Q: The target is a type II toxin-antitoxin system PemK/MazF family toxin: MTNYKRGDIVIVSFVFSDESGVKQRPAVIISTDAYHRQRQEVIIQAVTSRTDRILTGDYLIRDWKQAKLVSPSVATGIIRTVKRDMIIRKLGTLSNYDLNEIEHKLISIIGLKRSVAK

The starting antibody Fv, with each chain numbered sequentially, is: VH: EVQLVQSGAEVKKPGASVKVSCKASGYTSNILYLHWVRQAPGQGLEWIGGILIKMNKAFYRRKFQGRVTMTADTSTSTVYMELSSLRSEDTAVYYCARQTLYLALDVWGQGTLVTVSS VL: DVQVTQSPSSLSASVGDRVTITCRSSQSIMSYSPIYSLSWYLHKPGKAPQLLIYEISNRASGVPDRFSGSGSGTDFTLTISSLQPEDFATYYCMQSRDARVTFGQGTKVEIK

Predicted structure:
């Protein structure tokens, strides 16, 4: 079993209902080790190179080179639960700075109160 | 080690269909995608399509849309490719191949000769 | 759809020669959305194709170090530093984009 960690950048297979059927995209793992130990799933945010349209919950990754991405990239506010088996491989890992910023965006998307995080 | 073993040679008339099997053996838990590639006499390698095995989700080269069906039987570790409305130009050796973690085709079946003649 | 074009279509060479084969894609391979990959294969009549190089420059297991790959963007190269008798074959580059695959036309390497 491959051990993926929160903040890892991975390539994930996505299945669609139309004739194109399958796409492969980078994503950030946002689920915790505790979550992974008890399930076959991971929770991810989709990553895109489209930097010209920043929507609610999106985060422009500052340290994309350190994360082994090949261009400026956005961690989108699109959250999905996927089977671990749909992960093709790990590309890299986010900096602590970028992971913290993504966490702040997640709080906003889900409507959690910041004081609860204490 | 993974091995791919294909079904035997076939001779078909124009207008018929052929169904080629590809059985995986060995360490099969690493097979997420399986692809079909053919080579007609005097021609290069031509991709026909692939299948995301765990979802039984096929995707095809546009040229073959409507004539090809790929399916997976996970209980027998076997993938099938059926090509219908056969023409003489479909005469070729048909290969199945496993996609690696690095998006290349590293394990190939031995090939299946399909001959279409009147 | 991404197309790949190989050059030359054939070449004649002697044992010990350095051989260079080029592959040009219609779109940059460096895009990660969608995910792209470029690989090289050896194919002999009557045998299944054999993976030589994956992700542009990485040798597959068991492939001799005389085989090397390089390139970026749209232009890629397979080099055989010193051709051996077993290297006479047809060589293919292959790109994949979202699991969809395109092969180059092939380059036949023949003995002089």
């Amino acid at each position: 079993m491959t051990n993926y960690k929160r903040g890892d950048i991975v390539i994930v297979s996505f299945v669609f209902s139309d004739e194109s059927g399958v796409k492969q995209r980078p994503a950030v793992i946002i689920s915790t080790d505790a979550y992974h130990r008890q399930r076959q799933e991971v929770i991810i945010q989709a990553v895109t190179s489209r930097t010209d349209r920043i929507l609610t919950g999106d985060y422009l990754i500052r340290d994309w080179k350190q994360a082994k991405l090949v261009s400026p990239s956005v961690a989108t506010g699109i959250i999905r639960t996927v089977k671990r088996d749909m992960i093709i491989r790990k590309l890299g890992t986010l900096s602590n700075y970028d992971l913290n910023e993504i966490e702040h965006k997640l709080i906003s998307i889900i409507g959690l109160k910041r004081s609860v995080a204490k | 080690e993974v091995q791919l073993v294909q079904s035997g040679a076939e001779v078909k008339k124009p207008g018929a269909s052929v169904k080629v099997s590809c059985k995986a053996s060995g360490y099969t838990s690493n097979i997420l995608y399986l692809h079909w590639v053919r080579q007609a006499p005097g021609q290069g390698l031509e991709w026909i399509g692939g299948i995301l095995i765990k979802m039984n989700k096929a995707f095809y080269r546009r040229k073959f849309q409507g004539r090809v069906t790929m399916t997976a039987d996970t209980s027998t570790s076997t993938v099938y490719m059926e090509l219908s409305s056969l023409r003489s130009e479909d005469t070729a050796v048909y290969y199945c191949a496993r996609q690696t973690l690095y998006l290349a085709l590293d394990v190939w079946g031995q090939g299946t000769l399909v001959t279409v003649s009147s | 759809d991404v197309q790949v074009t190989q050059s030359p279509s054939s070449l004649s060479a002697s044992v010990g020669d350095r051989v260079t084969i080029t592959c040009r894609s219609s779109q940059s391979i460096m895009s990660y959305s969608p995910i792209y990959s470029l690989s090289w294969y050896l194919h002999k009549p009557g045998k299944a194709p054999q993976l030589l190089i994956y992700e542009i420059s990485n040798r597959a297991s068991g492939v001799p170090d005389r085989f090397s790959g390089s390139g970026s963007g749209t232009d890629f190269t397979l080099t055989i530093s010193s051709l051996q008798p077993e290297d006479f074959a047809t060589y293919y580059c292959m790109q994949s984009r979202d699991a969809r695959v395109t092969f180059g036309q092939g380059t036949k390497v023949e003995i002089k």

A: All structures and binding outcomes here are predictions drawn from modelled interfaces, not measurements.

Q: How would you characterise the binding outcome of VH Phe59 to Arg with VL Tyr32 to Thr?

A: Predicted binding is greatly impaired, so the starting design remains the incumbent. VH Phe59 rests against target Val22, while VL Tyr32 only grazes target Ser49. The variant cannot be placed reliably, and neither edit can be blamed alone.

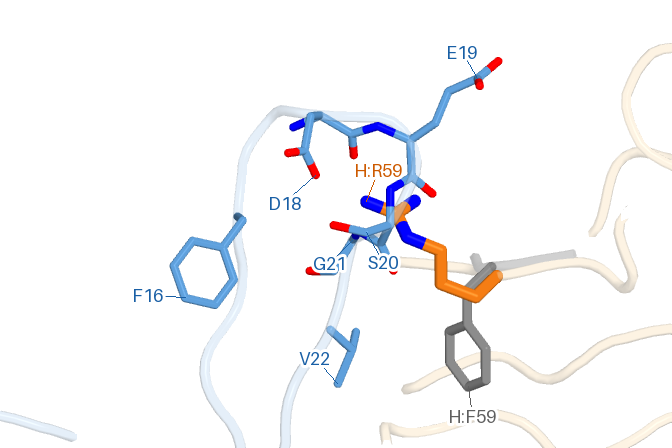
VH Phe59 to Arg is overlaid on the earlier pose near target Glu19 and Val22, with the old side chain gray, the new orange and the target blue. Throughout, dashed lines are the polar contacts of just the one model drawn; only those that persist from model to model count as bonds in the text.

Q: I only have budget for variants that improve binding. Does VL Ala99 to Tyr with VL Arg100 to Asn qualify?

A: It doesn't; predicted binding falls sharply. In the incumbent, the VL Ala99 backbone hydrogen-bonds to target Gln24, and VL Arg100 brushes target Glu19 and Ser20. Tyrosine may be too bulky here, but with paired edits and no dependable pose, that is a guess.

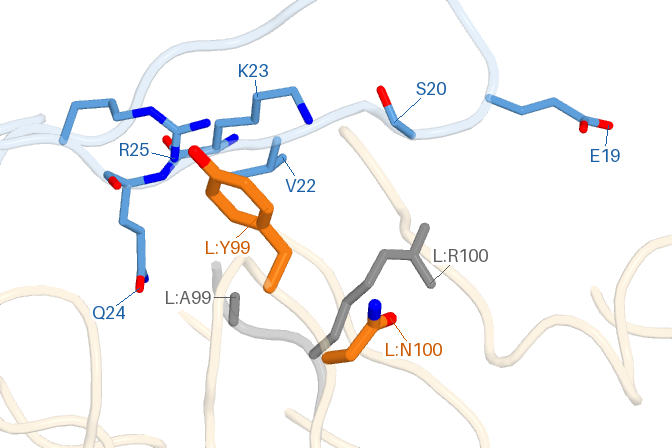
VL Ala99 to Tyr and Arg100 to Asn are overlaid on the earlier pose near target Glu19, Ser20 and Gln24.

Q: Might VH Lys54 to Tyr with VL Tyr32 to Leu bind more poorly?

A: Yes, far poorer binding is expected. VH Lys54 forms a salt bridge with target Asp85, which neutral tyrosine cannot replace. That is a plausible cause, though the pose is uncertain and the VL edit near target Ser49 may contribute.

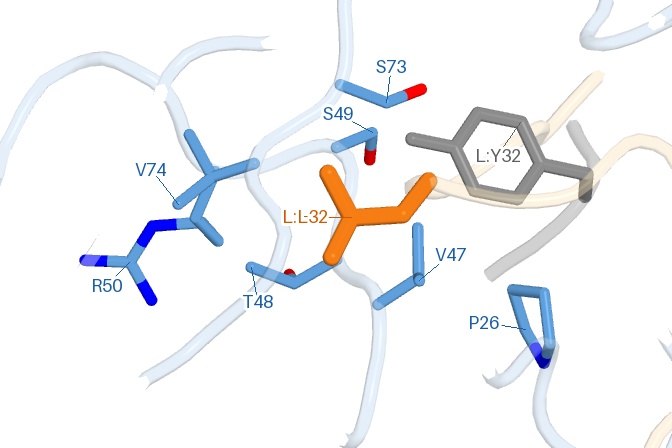
VL Tyr32 to Leu is overlaid on the earlier pose near target Thr48, Ser49 and Arg50.

Q: What's the verdict on VH Phe59 to Ser?

A: Unfavorable: weaker predicted binding. No trustworthy pose emerges, but small, polar serine probably cannot cover the hydrophobic target Val22 as the aromatic ring does.

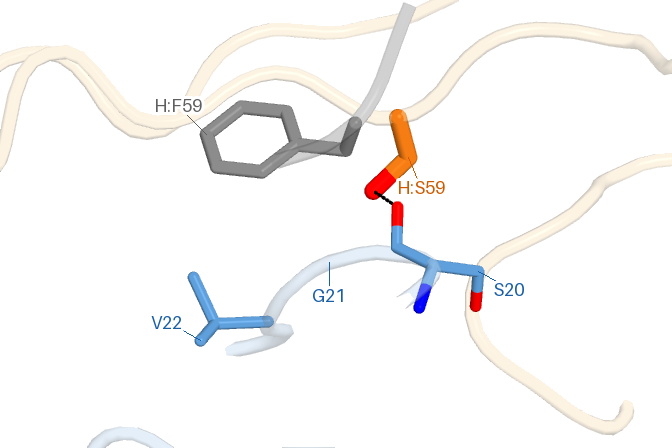
VH Phe59 to Ser is shown beside target Ser20, Gly21 and Val22.

Q: How does binding fare with VH Leu101 to Pro?

A: Predicted binding is greatly improved, and this becomes the incumbent. Leucine scarcely reaches target Ile88 and Arg89, whereas proline lies against Arg89 and hydrogen-bonds to it through the backbone. Its ring may hold CDR-H3 in a shape that suits this target strand.

Elsewhere, VH Tyr33 and Gln99 engage target Gln24, and the VL Met30 backbone bonds to target Ser49. Some contacts go, including VH Leu103 against target Ile88 and the bond from VL Ala99 to target Gln24.

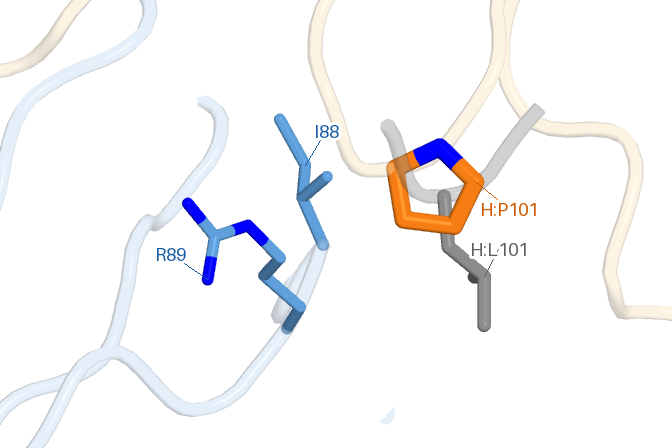
VH Leu101 to Pro is shown with target Ile88 and Arg89.

Q: Does VL Tyr32 to Met earn a place in my budget?

A: It doesn't; predicted binding is about flat, so tyrosine stays. Methionine gives up packing against target Arg50 but keeps the backbone hydrogen bond to target Ser49, suggesting that the backbone matters more here than the ring.

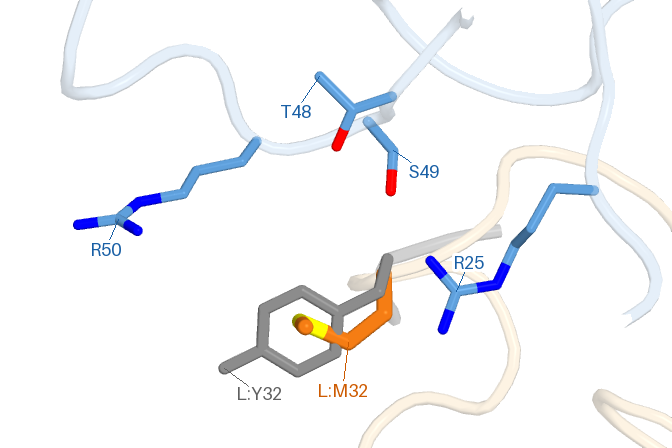
VL Tyr32 to Met appears beside target Ser49 and Arg50.

Q: Should I expect poorer binding from VH Tyr102 to Pro?

A: Yes, much poorer binding is predicted. Tyrosine leans on target Arg89, while proline makes no lasting contact. VH Pro101 also loses its hold on that arginine, and VH Gln99 its bond to target Gln24, so consecutive prolines may distort the loop.

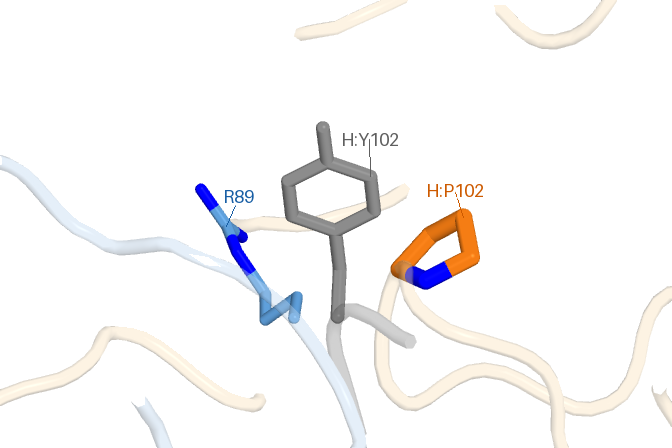
VH Tyr102 to Pro is shown with target Arg89.

Q: What's the binding verdict on VL Met30 to Leu?

A: Favorable: stronger predicted binding, so the edit joins VH Pro101 in the incumbent. Both residues touch target Val70 and bond through the backbone to target Ser49. Branched, less flexible leucine may fit more snugly, but the contacts don't explain the gain.

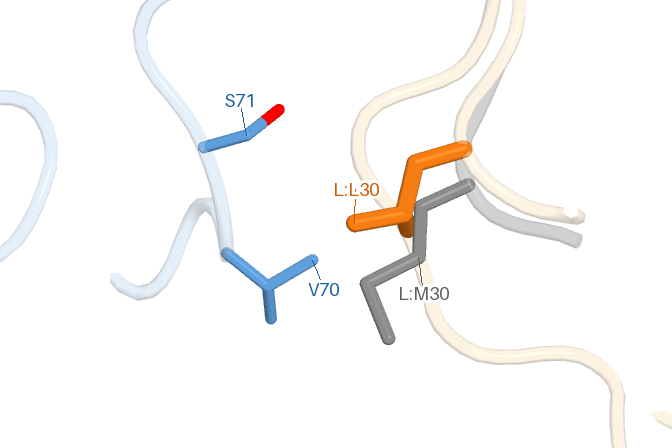
VL Met30 to Leu appears beside target Val70 and Ser71.

Q: Characterise the step that pairs VL Pro34 to Tyr with VL Ala99 to Ser.

A: Predicted binding is essentially unchanged, and neither edit is kept. VL Tyr34 loses proline's backbone bond to target Val70 but hydrogen-bonds to target Ser49 and Ser73. VL Ser99 bonds to target Gln24, while VH Tyr33 and Gln99 let go of it. Gains and losses appear to cancel.

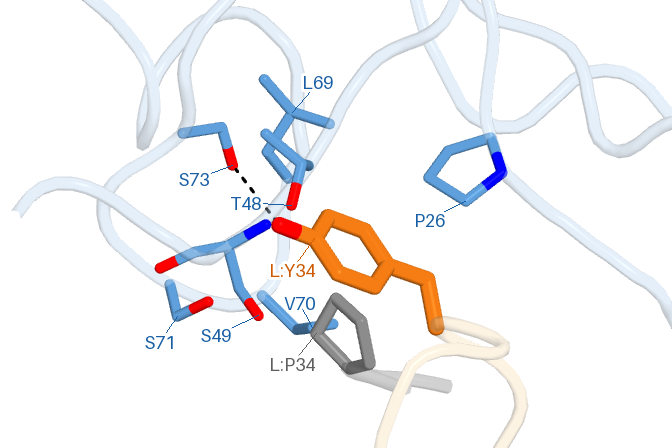
VL Pro34 to Tyr is shown near target Ser49, Val70 and Ser73, with the old binder overlaid on the new pose.

Q: Does VH Tyr33 to Phe with VH Leu103 to Phe qualify as an improvement?

A: It doesn't; predicted binding goes down. Lacking the hydroxyl, VH Phe33 loses the hydrogen bond to target Ser13 and retains only target Val22. VH Phe103 packs against target Ile11, Gln24 and Ile88, where leucine merely skims Gln24. However, VH Lys57 and Gln99 lose their bonds to target Phe16 and Gln24, respectively. Either edit could be responsible.

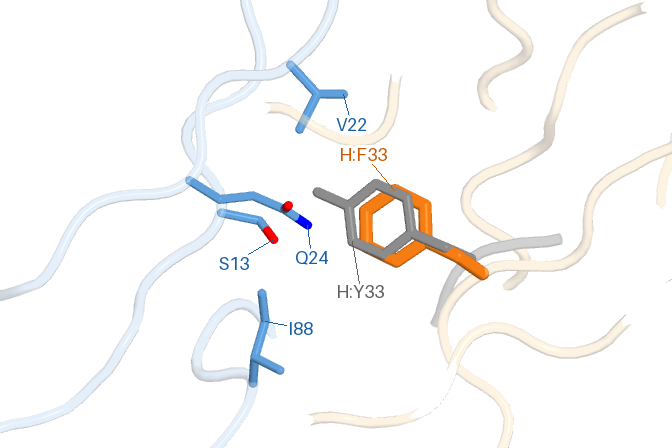
VH Tyr33 to Phe is shown with target Ser13, Val22 and Gln24.

Q: Might VH Pro101 to Tyr weaken binding?

A: Yes, far weaker binding is expected. Tyrosine lies against target Ile88 and Arg89, but the backbone bond to Arg89 disappears, as does the bond from VH Gln99 to target Gln24. Since leucine also trails proline, loop shape probably counts for more than bulk.

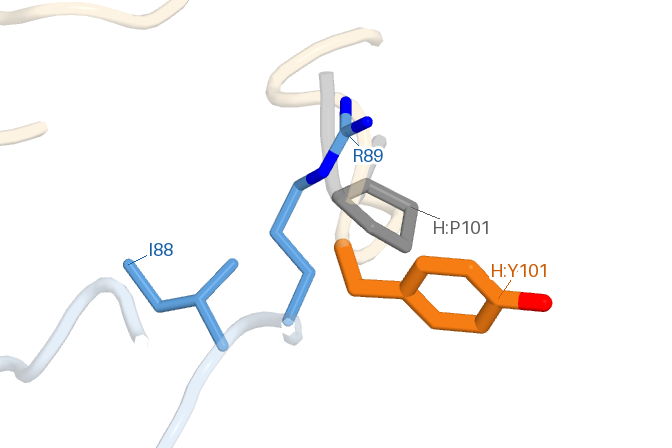
VH Pro101 to Tyr appears beside target Ile88 and Arg89.

Q: And the verdict on VH Tyr33 to Val?

A: Indifferent: no real predicted change, so the incumbent stands. Valine loses target Ser13 and Val22 and hardly reaches target Gln24. Neighbours may compensate, as VH Leu52, Pro101 and Leu103 pick up target Ser13, Ile88 and Gln24, respectively. The tyrosine's hydrogen bond therefore looks dispensable.

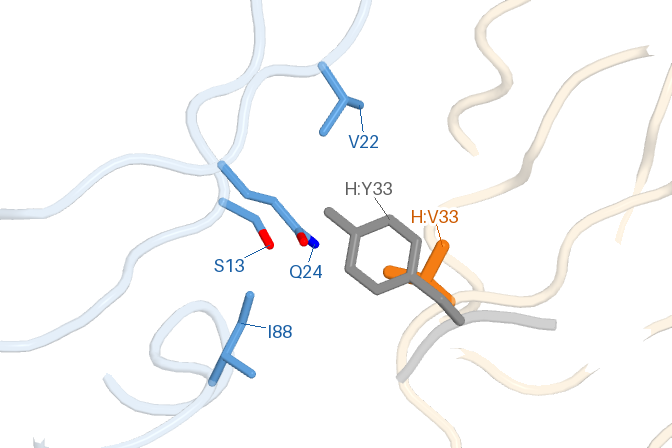
VH Tyr33 to Val is shown with target Ser13, Val22, Gln24 and Ile88.

Q: What is the binding outcome of VH Thr100 to Ser with VL Ser96 to Asn?

A: Predicted binding improves, and both edits enter the incumbent. VL Ser96 only brushes target Gln24, whereas the longer, amide-bearing asparagine hydrogen-bonds to it through both side chain and backbone. VH Ser100 just reaches target Ile88, where threonine has no steady contact, and VH Leu103 settles against that isoleucine too.

Possible costs include VH Lys57 losing its bond to target Phe16 and VL Arg97 nearing the like-charged target Arg25. The new hydrogen bonds could explain the gain, but this step isolates neither edit.

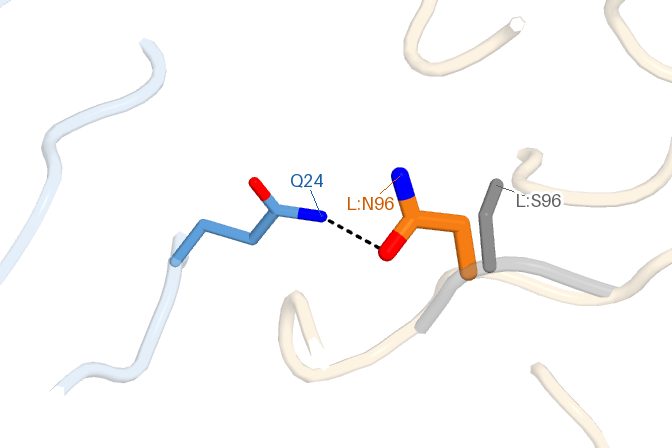
VL Ser96 to Asn appears beside target Gln24.

Q: Is VL Tyr32 to His worth my budget?

A: No; predicted binding is roughly level, and tyrosine stays. Histidine preserves the backbone bonds to target Thr48 and Ser49 and the packing against target Arg50, so one ring seems to stand in for the other.

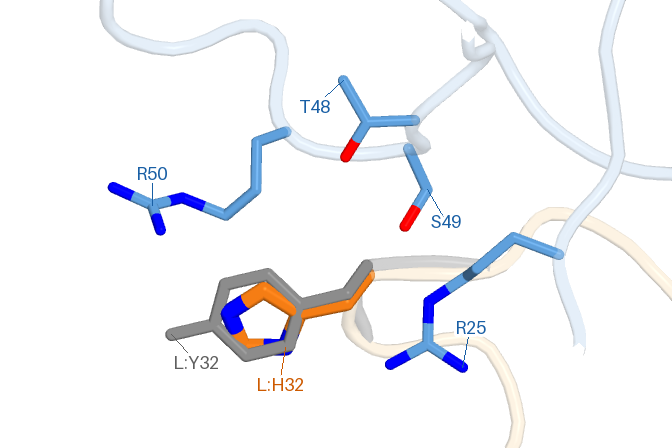
VL Tyr32 to His is shown with target Thr48, Ser49 and Arg50.

Q: Might VL Pro34 to Thr bind less well?

A: Yes, poorer binding is expected. Proline nestles among target Pro26, Thr48, Ser49, Leu69 and Ser73, with a backbone bond to target Val70. Threonine keeps only Pro26 and Leu69, and VL Tyr32 loses backbone bonds too, suggesting that CDR-L1 sits more loosely.

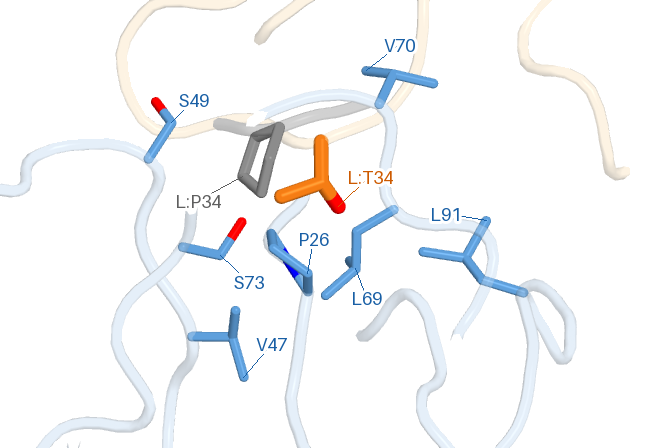
VL Pro34 to Thr appears among target Pro26, Ser49, Leu69, Val70 and Ser73.

Q: Which design comes out best overall?

A: The incumbent carrying VH Thr100 to Ser, VH Leu101 to Pro, VL Met30 to Leu and VL Ser96 to Asn, which is predicted to bind far better than the start: VH: EVQLVQSGAEVKKPGASVKVSCKASGYTSNILYLHWVRQAPGQGLEWIGGILIKMNKAFYRRKFQGRVTMTADTSTSTVYMELSSLRSEDTAVYYCARQSPYLALDVWGQGTLVTVSS VL: DVQVTQSPSSLSASVGDRVTITCRSSQSILSYSPIYSLSWYLHKPGKAPQLLIYEISNRASGVPDRFSGSGSGTDFTLTISSLQPEDFATYYCMQNRDARVTFGQGTKVEIK

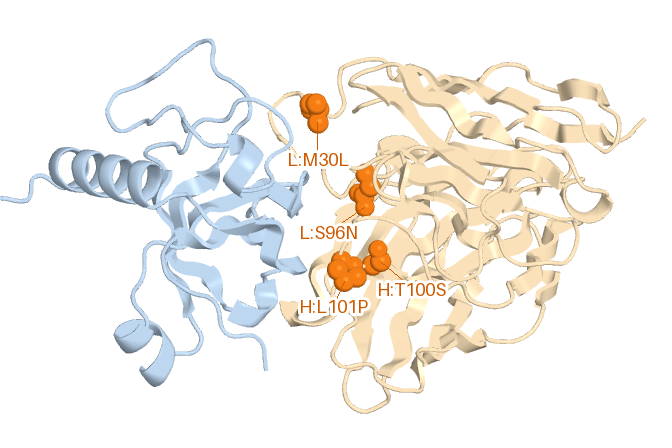
The final complex shows the target in pale blue and the binder in pale orange, with side chains that differ from the start as orange spheres.

Q: What does this target want from a binder?

A: The predictions favor proline at VH 101 and tyrosine at VH 102 against target Arg89, plus leucine at VL 30 and proline at VL 34 against the target loops bearing Ser49 and Val70. They favor an amide at VL 96 facing target Gln24, in combination with a small serine at VH 100. They also support keeping aromatic VH Phe59 over target Val22 and, less certainly, positive VH Lys54 beside target Asp85.

VL 32 tolerates methionine or histidine, and VH 33 tolerates valine, without predicted gain. The models argue against proline at VH 102, leucine or tyrosine at VH 101, serine at VH 59 and threonine at VL 34. Overall, they seem to reward loops that hold their backbone hydrogen bonds in place more than added bulk.